# Designing a minibinder for a ChrR-like cupin domain

The target, a ChrR-like cupin domain-containing protein: MPEAPTTEPWAGTPPVPHALRPDAKPEAYMAKIAEGDEKLWVPIVEDVYSKPVWISPSLNMWADVLMAKKPCIVNRHYHPKPIWAYTISGKWAYLEHDWTATAGDFIFETPGESHTLVSYEHPDPMKVFFVVSGPLMWLDEEGNSVGHYDVFDYMRDAREHYEKVGLGADYVDTLIR

The starting binder, 73 residues long: GRSPFWFIAASNPELREEFLEALRELSDAQNARSSRRGDRIVDPRSKSRSSSRASRELKEKLWQLQQRYMREQ

Here is the predicted structure of the unmutated complex.
Amino acid sequence: MPEAPTTEPWAGTPPVPHALRPDAKPEAYMAKIAEGDEKLWVPIVEDVYSKPVWISPSLNMWADVLMAKKPCIVNRHYHPKPIWAYTISGKWAYLEHDWTATAGDFIFETPGESHTLVSYEHPDPMKVFFVVSGPLMWLDEEGNSVGHYDVFDYMRDAREHYEKVGLGADYVDTLIR
Amino acid sequence: GRSPFWFIAASNPELREEFLEALRELSDAQNARSSRRGDRIVDPRSKSRSSSRASRELKEKLWQLQQRYMREQ
Repeated sequence: MPEAPTTEPWAGTPPVPHALRPDAKPEAYMAKIAEGDEKLWVPIVEDVYSKPVWISPSLNMWADVLMAKKPCIVNRHYHPKPIWAYTISGKWAYLEHDWTATAGDFIFETPGESHTLVSYEHPDPMKVFFVVSGPLMWLDEEGNSVGHYDVFDYMRDAREHYEKVGLGADYVDTLIR
Repeated sequence: GRSPFWFIAASNPELREEFLEALRELSDAQNARSSRRGDRIVDPRSKSRSSSRASRELKEKLWQLQQRYMREQ
């Protein structure tokens, strides 16, 4: 009979095989998602960047850290599926709501609500961890849908950036789940 | 496709300054109201008197500045 471990109760047992589901994408781990090599940050516009963390084409979803270095607005849009947001730093809001978010604040964004994001002046840049359901549906001033942005647009933009900065477009593939 | 509506601080210098001023004023108005208690869910649809007249006016001004920017592009 094998003896039980005395200092590490887990060490005396065989590991559960992870390979029981070999067709599933493997676990992913990313340390310190709000930091990292400058090249990892995909520019959206001047002073606004997205750092991809996790990308799912089949779900039309992605996770990123959105950073705004200066006050800005992201145009009015809605999502037909939910968004989750956790604020790492900075100060921001949706004009459509009365709350303001700072570090430590969590928002569940219900599908279909119109959102106009504003980033405020703050000693630290705005950094928000988002889990995004695509598409974003862009809205004009009358509230008509005038375009969209989804995970395939996101992947294209990320691949183009990573090729330009020398990481290679296939870095995006390492984030796909 | 092109994403026509990512807008970050107007490139027109005069419009940009109006925009930044309005953002600062709105930020200050939100700070004056900020007294937040963590650990509970806040349902925005259940609020009763959360918005001030000043904040609503500043949000309208920002909306109008954004529309003006979009028309001038």

The site consists mostly of target strands and loops, including I44–V48, K70–R76, L95–D98 and V118–E121, and mixes nonpolar and charged side chains. The binder has an N-terminal loop followed by two helices joined by another loop. All structures and outcomes here are computed predictions, untested by experiment. Each step substitutes binder residues in the incumbent, the best design so far, and is judged against it.

## The second helix and the N-terminal loop

What verdict would you give Q67->D? Favourable; predicted binding goes up, and the variant becomes the incumbent. The starting design cannot be placed reliably on the target. Now D67, in the second helix, forms a salt bridge with target R76. That pairing may anchor the binder, despite the like charge of target E141 alongside.

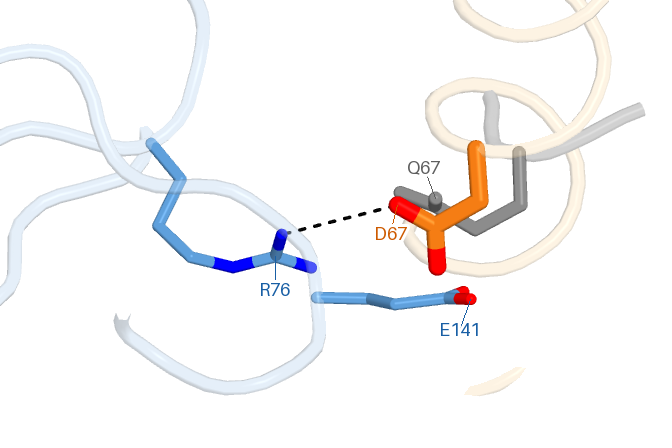
Q67->D beside target R76 and E141, with the old side chain gray, the new one orange and target residues blue. Dashes in these pictures mark polar contacts in a single prediction; the discussion ignores those that don't recur across predictions.

Is I8->F a gain-of-affinity substitution? No, predicted affinity is about the same, and the incumbent stays. In the N-terminal loop, isoleucine rests on target I73, whereas phenylalanine lies against target P71 and C72. One nonpolar contact seems to replace another.

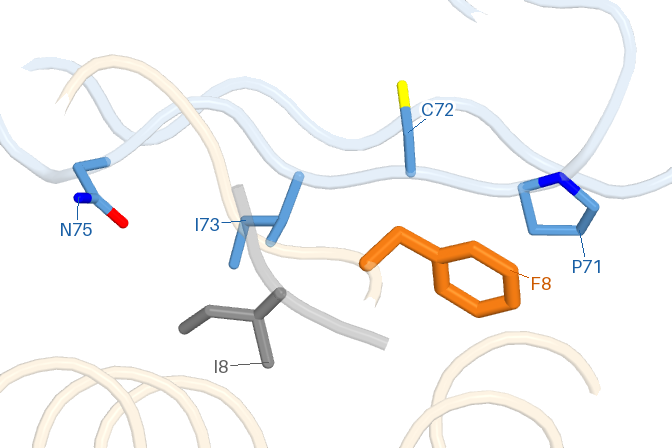
I8->F with target P71, C72, I73 and N75.

Good or bad for binding: F19->W + P44->L + K59->R + L62->F? Very bad, by prediction, and the set is dropped. In the incumbent, first-helix F19 covers target C72 and I73, loop residue P44 touches target H97, and second-helix K59 and L62 meet target L95. The variant has no dependable pose. Larger side chains may crowd the interface, but none can be blamed individually.

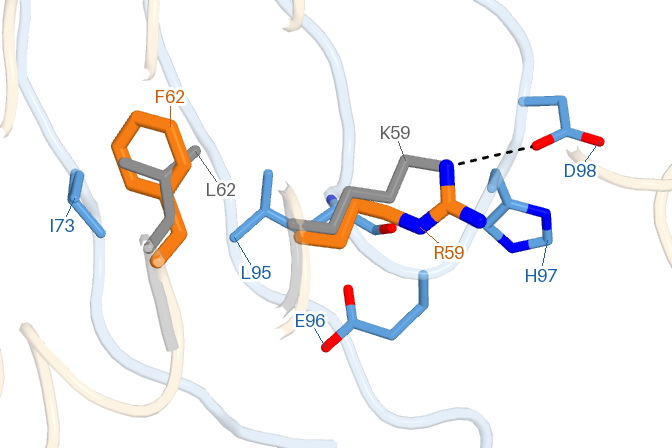
K59->R + L62->F near target I73 and L95–D98.

After W6->Q + F7->V + I8->F + Q66->N, does the binder bind more or less avidly? More avidly, the prediction suggests, and all four are kept. Q6 preserves tryptophan's contact with target W138 and adds hydrogen bonds to target N75. V7 trades target V48 for I44 and V74. In the second helix, N66 gives up a hydrogen bond to the target R76 backbone for one to N75.

Binder Q6, F8 and A10 now pair backbone to backbone with target N75, I73 and P71, much like an added strand. This could explain the gain, though the credit is shared.

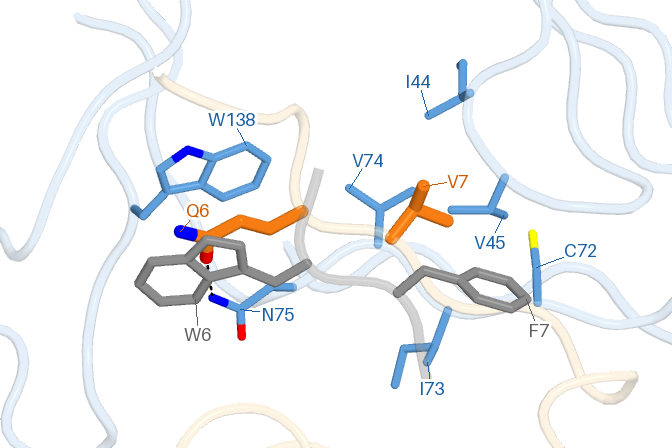
W6->Q + F7->V among target I44, V45, C72–N75 and W138.

## The helical faces

Assess whether K59->A damages binding. It does; predicted binding suffers, so lysine stays. K59 forms a salt bridge with target D98 and hydrogen-bonds to the backbone of target L95 and H97. Alanine retains only the packing against L95. Binder R33 picks up D98, but apparently cannot make up for the lost amino group.

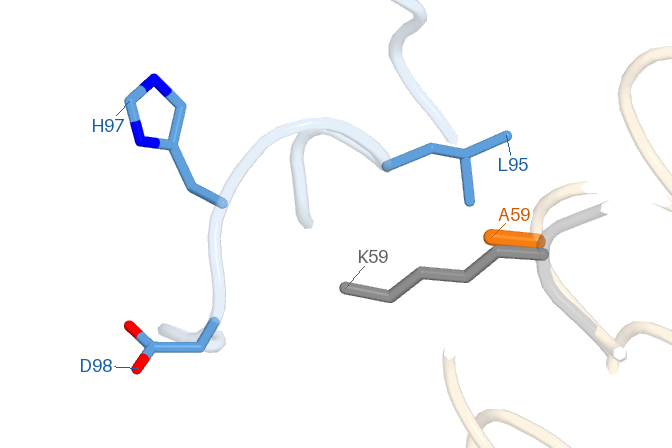
K59->A facing target L95, H97 and D98.

Up, down or flat: how does F19->Y affect binding? Down, in the prediction, so phenylalanine remains. F19 touches target C72 and I73, while tyrosine reaches only I73, and binder F8, L23 and Q30 also lose packing. The added hydroxyl probably fits poorly on this nonpolar patch.

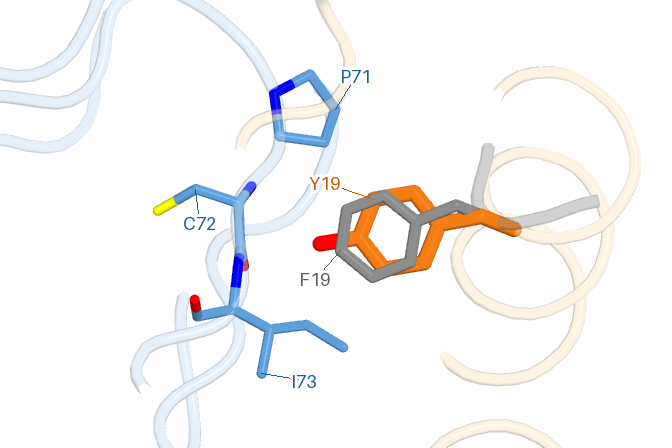
F19->Y against target P71, C72 and I73.

What is your verdict on A9->I + R24->N + W63->I? Strongly unfavourable; predicted binding falls steeply, and the incumbent stands. Loop residue A9 grazes the target, but isoleucine finds no lasting contact, and neighbouring A10 loses its backbone pairing. First-helix N24 cannot keep arginine's salt bridge with target E121. Second-helix I63 retains target L95 but loses tryptophan's contacts with E96 and T116. Any of these losses could contribute.

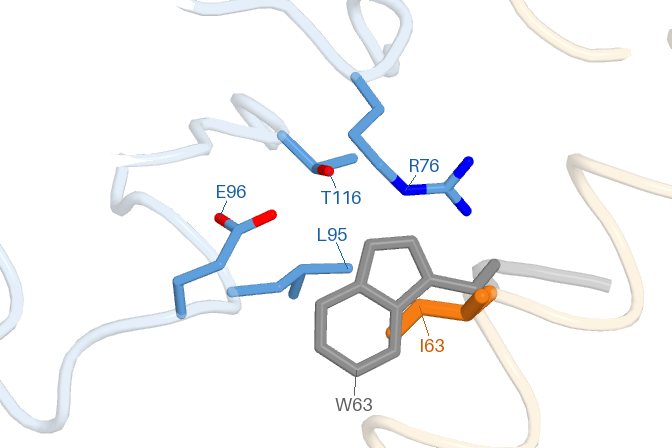
W63->I near target R76, L95, E96 and T116.

Does P4->G + S27->D + W63->L gain affinity? No, predicted affinity is essentially unchanged, and the set is not kept. Where proline only brushes the target, the G4 backbone hydrogen-bonds to target W138. First-helix D27 replaces serine's hydrogen bonds to target K91 with a salt bridge. L63 still touches target L95 and T116, but loses the E96 contact and the hydrogen bond to T116. Gains and losses may cancel.

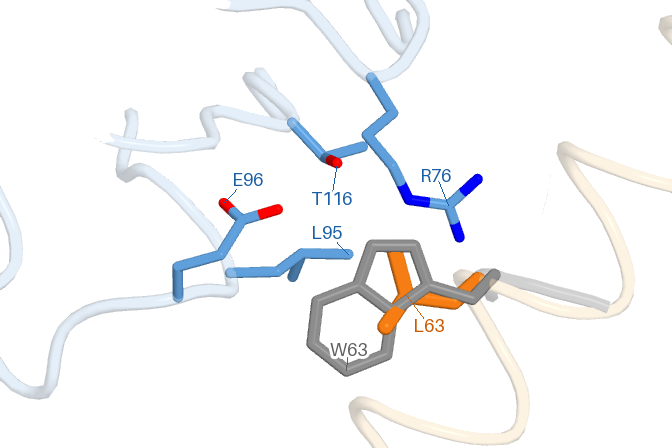
W63->L near target R76, L95, E96 and T116.

Is A9->M + L26->I good or bad for binding? The prediction is very bad, so both are discarded. First-helix L26 normally leans on target Y120, but this variant has no reliable placement. Methionine may be too large for position 9, or the branched isoleucine may suit the helix poorly.

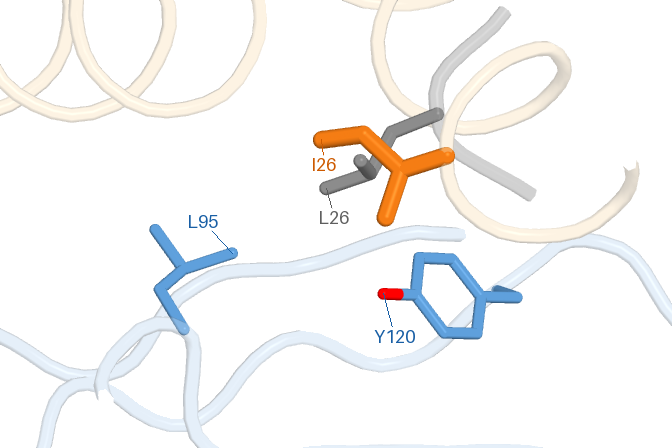
L26->I beside target L95 and Y120.

Does A9->S + S27->D make binding more or less avid? More avid, as modelled, and both join the incumbent. Serine turns alanine's glancing contact into a hydrogen bond with the target E46 backbone, while D27 again pairs with target K91. With isoleucine and methionine both appearing in much poorer variants, position 9 seems to prefer a small residue, although it never changes alone.

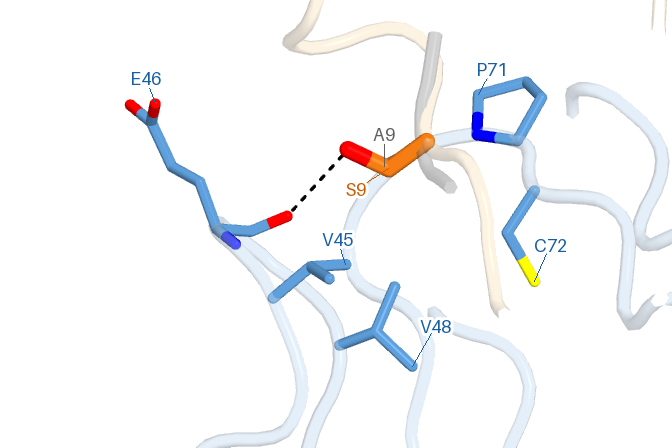
A9->S near target V45, E46, V48, P71 and C72.

## The rim and the nonpolar patches

Assess whether S3->D + R45->Q harms binding. It doesn't; predicted binding is stable, and the incumbent is unchanged. Aspartate loses serine's hydrogen bond to the target H148 backbone and only skims target R156. Q45, in the connecting loop, drops arginine's faint contact with target E113. These contacts appear dispensable.

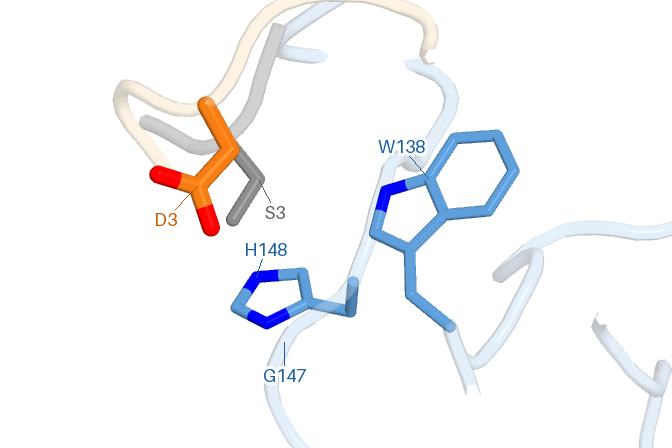
S3->D near target W138, G147 and H148.

Does L65->I send binding up, down or flat? Up, according to the model, and it is carried forward. Neither side chain at this second-helix position makes lasting contact with the target. Elsewhere, the binder S3 backbone gains a hydrogen bond to target R156, and binder Q30 gains one to target Y120. Any effect is presumably indirect.

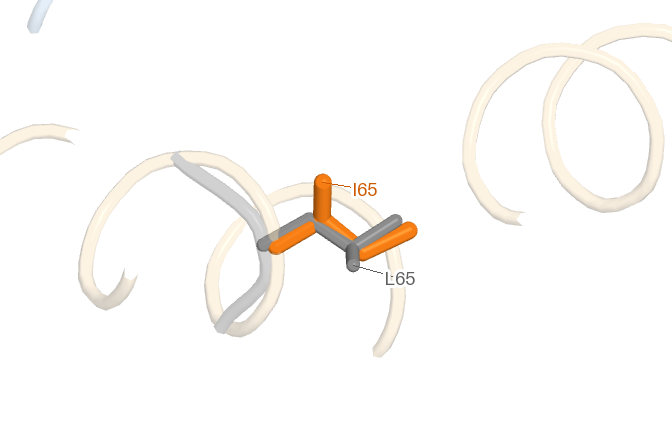
L65->I, with no target residue near enough to draw.

How would you judge F5->Y + F8->L + L20->M + L26->M? Unfavourable; predicted binding goes down, and none is kept. Each keeps its predecessor's partners: Y5 the target patch around L136 and W138, L8 target I73, M20 target P71 and E121, and M26 target Y120. A few contacts shift elsewhere, including loss of binder S3's bond to target R156, but they do not clearly explain the decline.

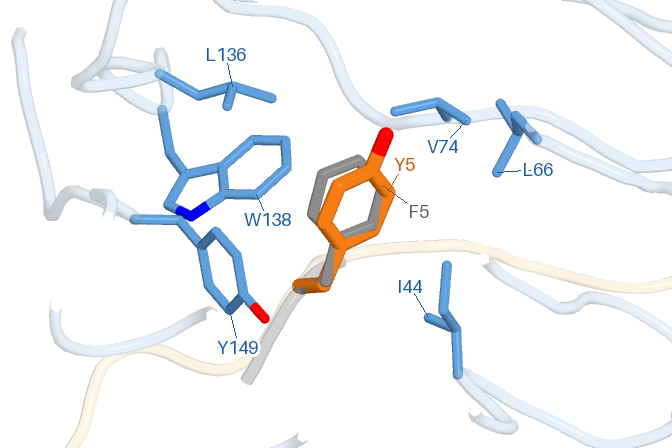
F5->Y among target I44, L66, V74, L136, W138 and Y149.

Is Q30->E a gain-of-affinity substitution? No, computed affinity holds about level, so glutamine stays. Glutamate gives up the hydrogen bond to target Y120 and only grazes the like-charged target D98. That bond seems to count for little.

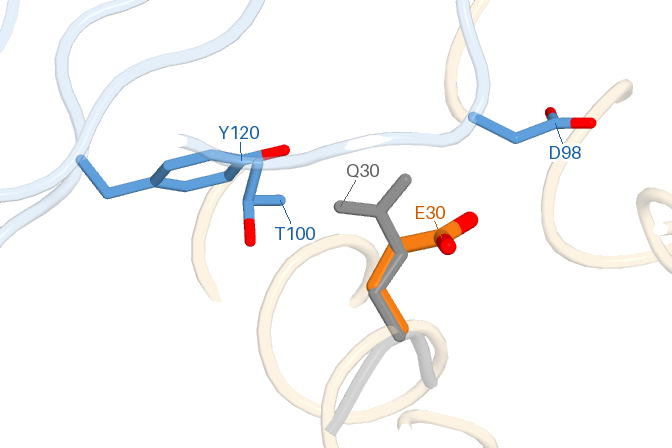
Q30->E near target D98, T100 and Y120.

## The N-terminus and the helix flanks

Good or bad for binding: S3->G + R16->Y + N31->E? Good, by prediction, and all three are adopted. G3 keeps the backbone bond to target R156, and binder G1 now pairs with target H148. In the first helix, Y16 rests on target P71 and hydrogen-bonds to its backbone, where arginine had no stable partner. E31 turns asparagine's hydrogen bond with target K91 into a salt bridge. Together these seem to outweigh the hydrogen bonds lost by binder S9 and A10.

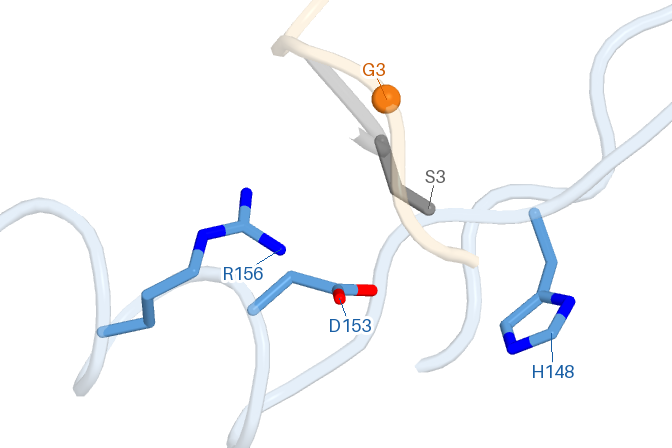
S3->G near target H148, D153 and R156.

After R53->A, is binding more or less avid? Less avid, the model suggests, so arginine is retained. Neither residue holds a contact with the target from this second-helix position. Binder G1 loses its backbone pairing with target H148, but the link to the substitution is unexplained.

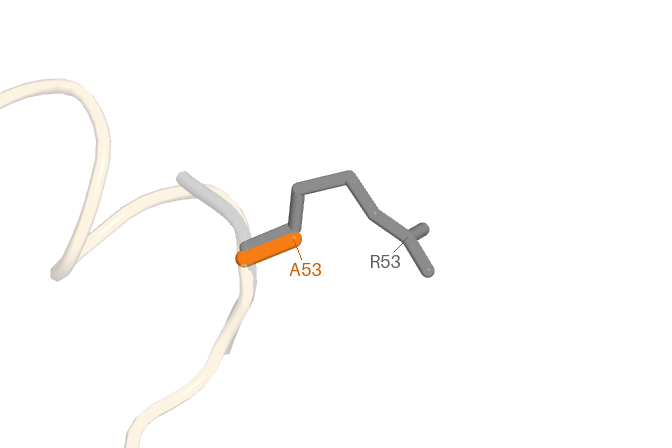
R53->A, with no target residue within drawing range.

Assess whether P4->M + L20->F + R24->Y + L62->Y damages binding. It does; predicted binding suffers badly, and the set is rejected. The M4 backbone bonds to target W138, and F20 spreads from target P71 onto I73 and V118. Y24 replaces the salt bridge to target E121 with a backbone hydrogen bond, while Y62 leaves target L95 for I73, N75, R76 and T116. The pose shifts, and binder G1 loses its bonds to target H148. The added bulk may push the binder out of register, despite the new contacts.

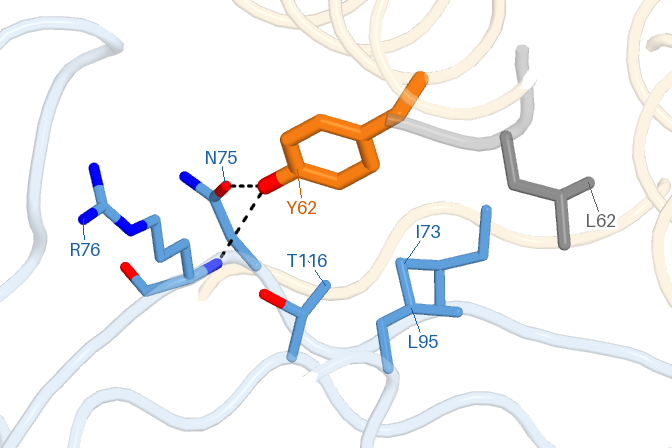
L62->Y among target I73, N75, R76, L95 and T116.

## What the target wants

The best design overall is the incumbent that arises from S3->G + R16->Y + N31->E: GRGPFQVFSASNPELYEEFLEALRELDDAQEARSSRRGDRIVDPRSKSRSSSRASRELKEKLWQINDRYMREQ

It has a confidently modelled interface and is predicted to bind far better than the starting design.

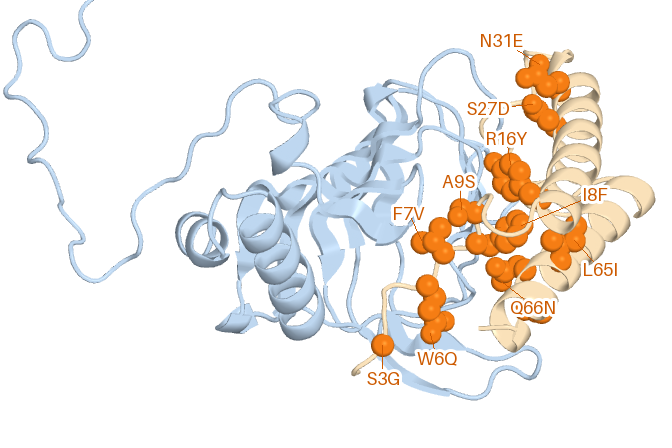
The final complex, with the target pale blue, the binder pale orange and side chains that differ from the start as orange spheres.

The predictions favour an N-terminal loop whose backbone pairs with target I73 and N75 through binder positions 8 and 6. They favour nonpolar F5 and V7 on the patch around target I44, and a small residue at binder position 9.

On the first helix, they favour Y16, F19, L20, L23 and L26 across the surface running from target P71–I73 to Y120. R24 complements target E121, and acidic residues at 27 and 31 complement target K91. On the second helix, the clearest preferences are K59 for target D98 and D67 for target R76. Binder L62 and W63 cover target L95, and N66 bonds to target N75. I65 and R53 are also favoured, without direct contact.

The predictions argue against tyrosine at binder position 19 and alanine at 53 or 59. Bulky residues at 9 and aromatic rings at 62 also look risky, although that evidence comes only from combined substitutions.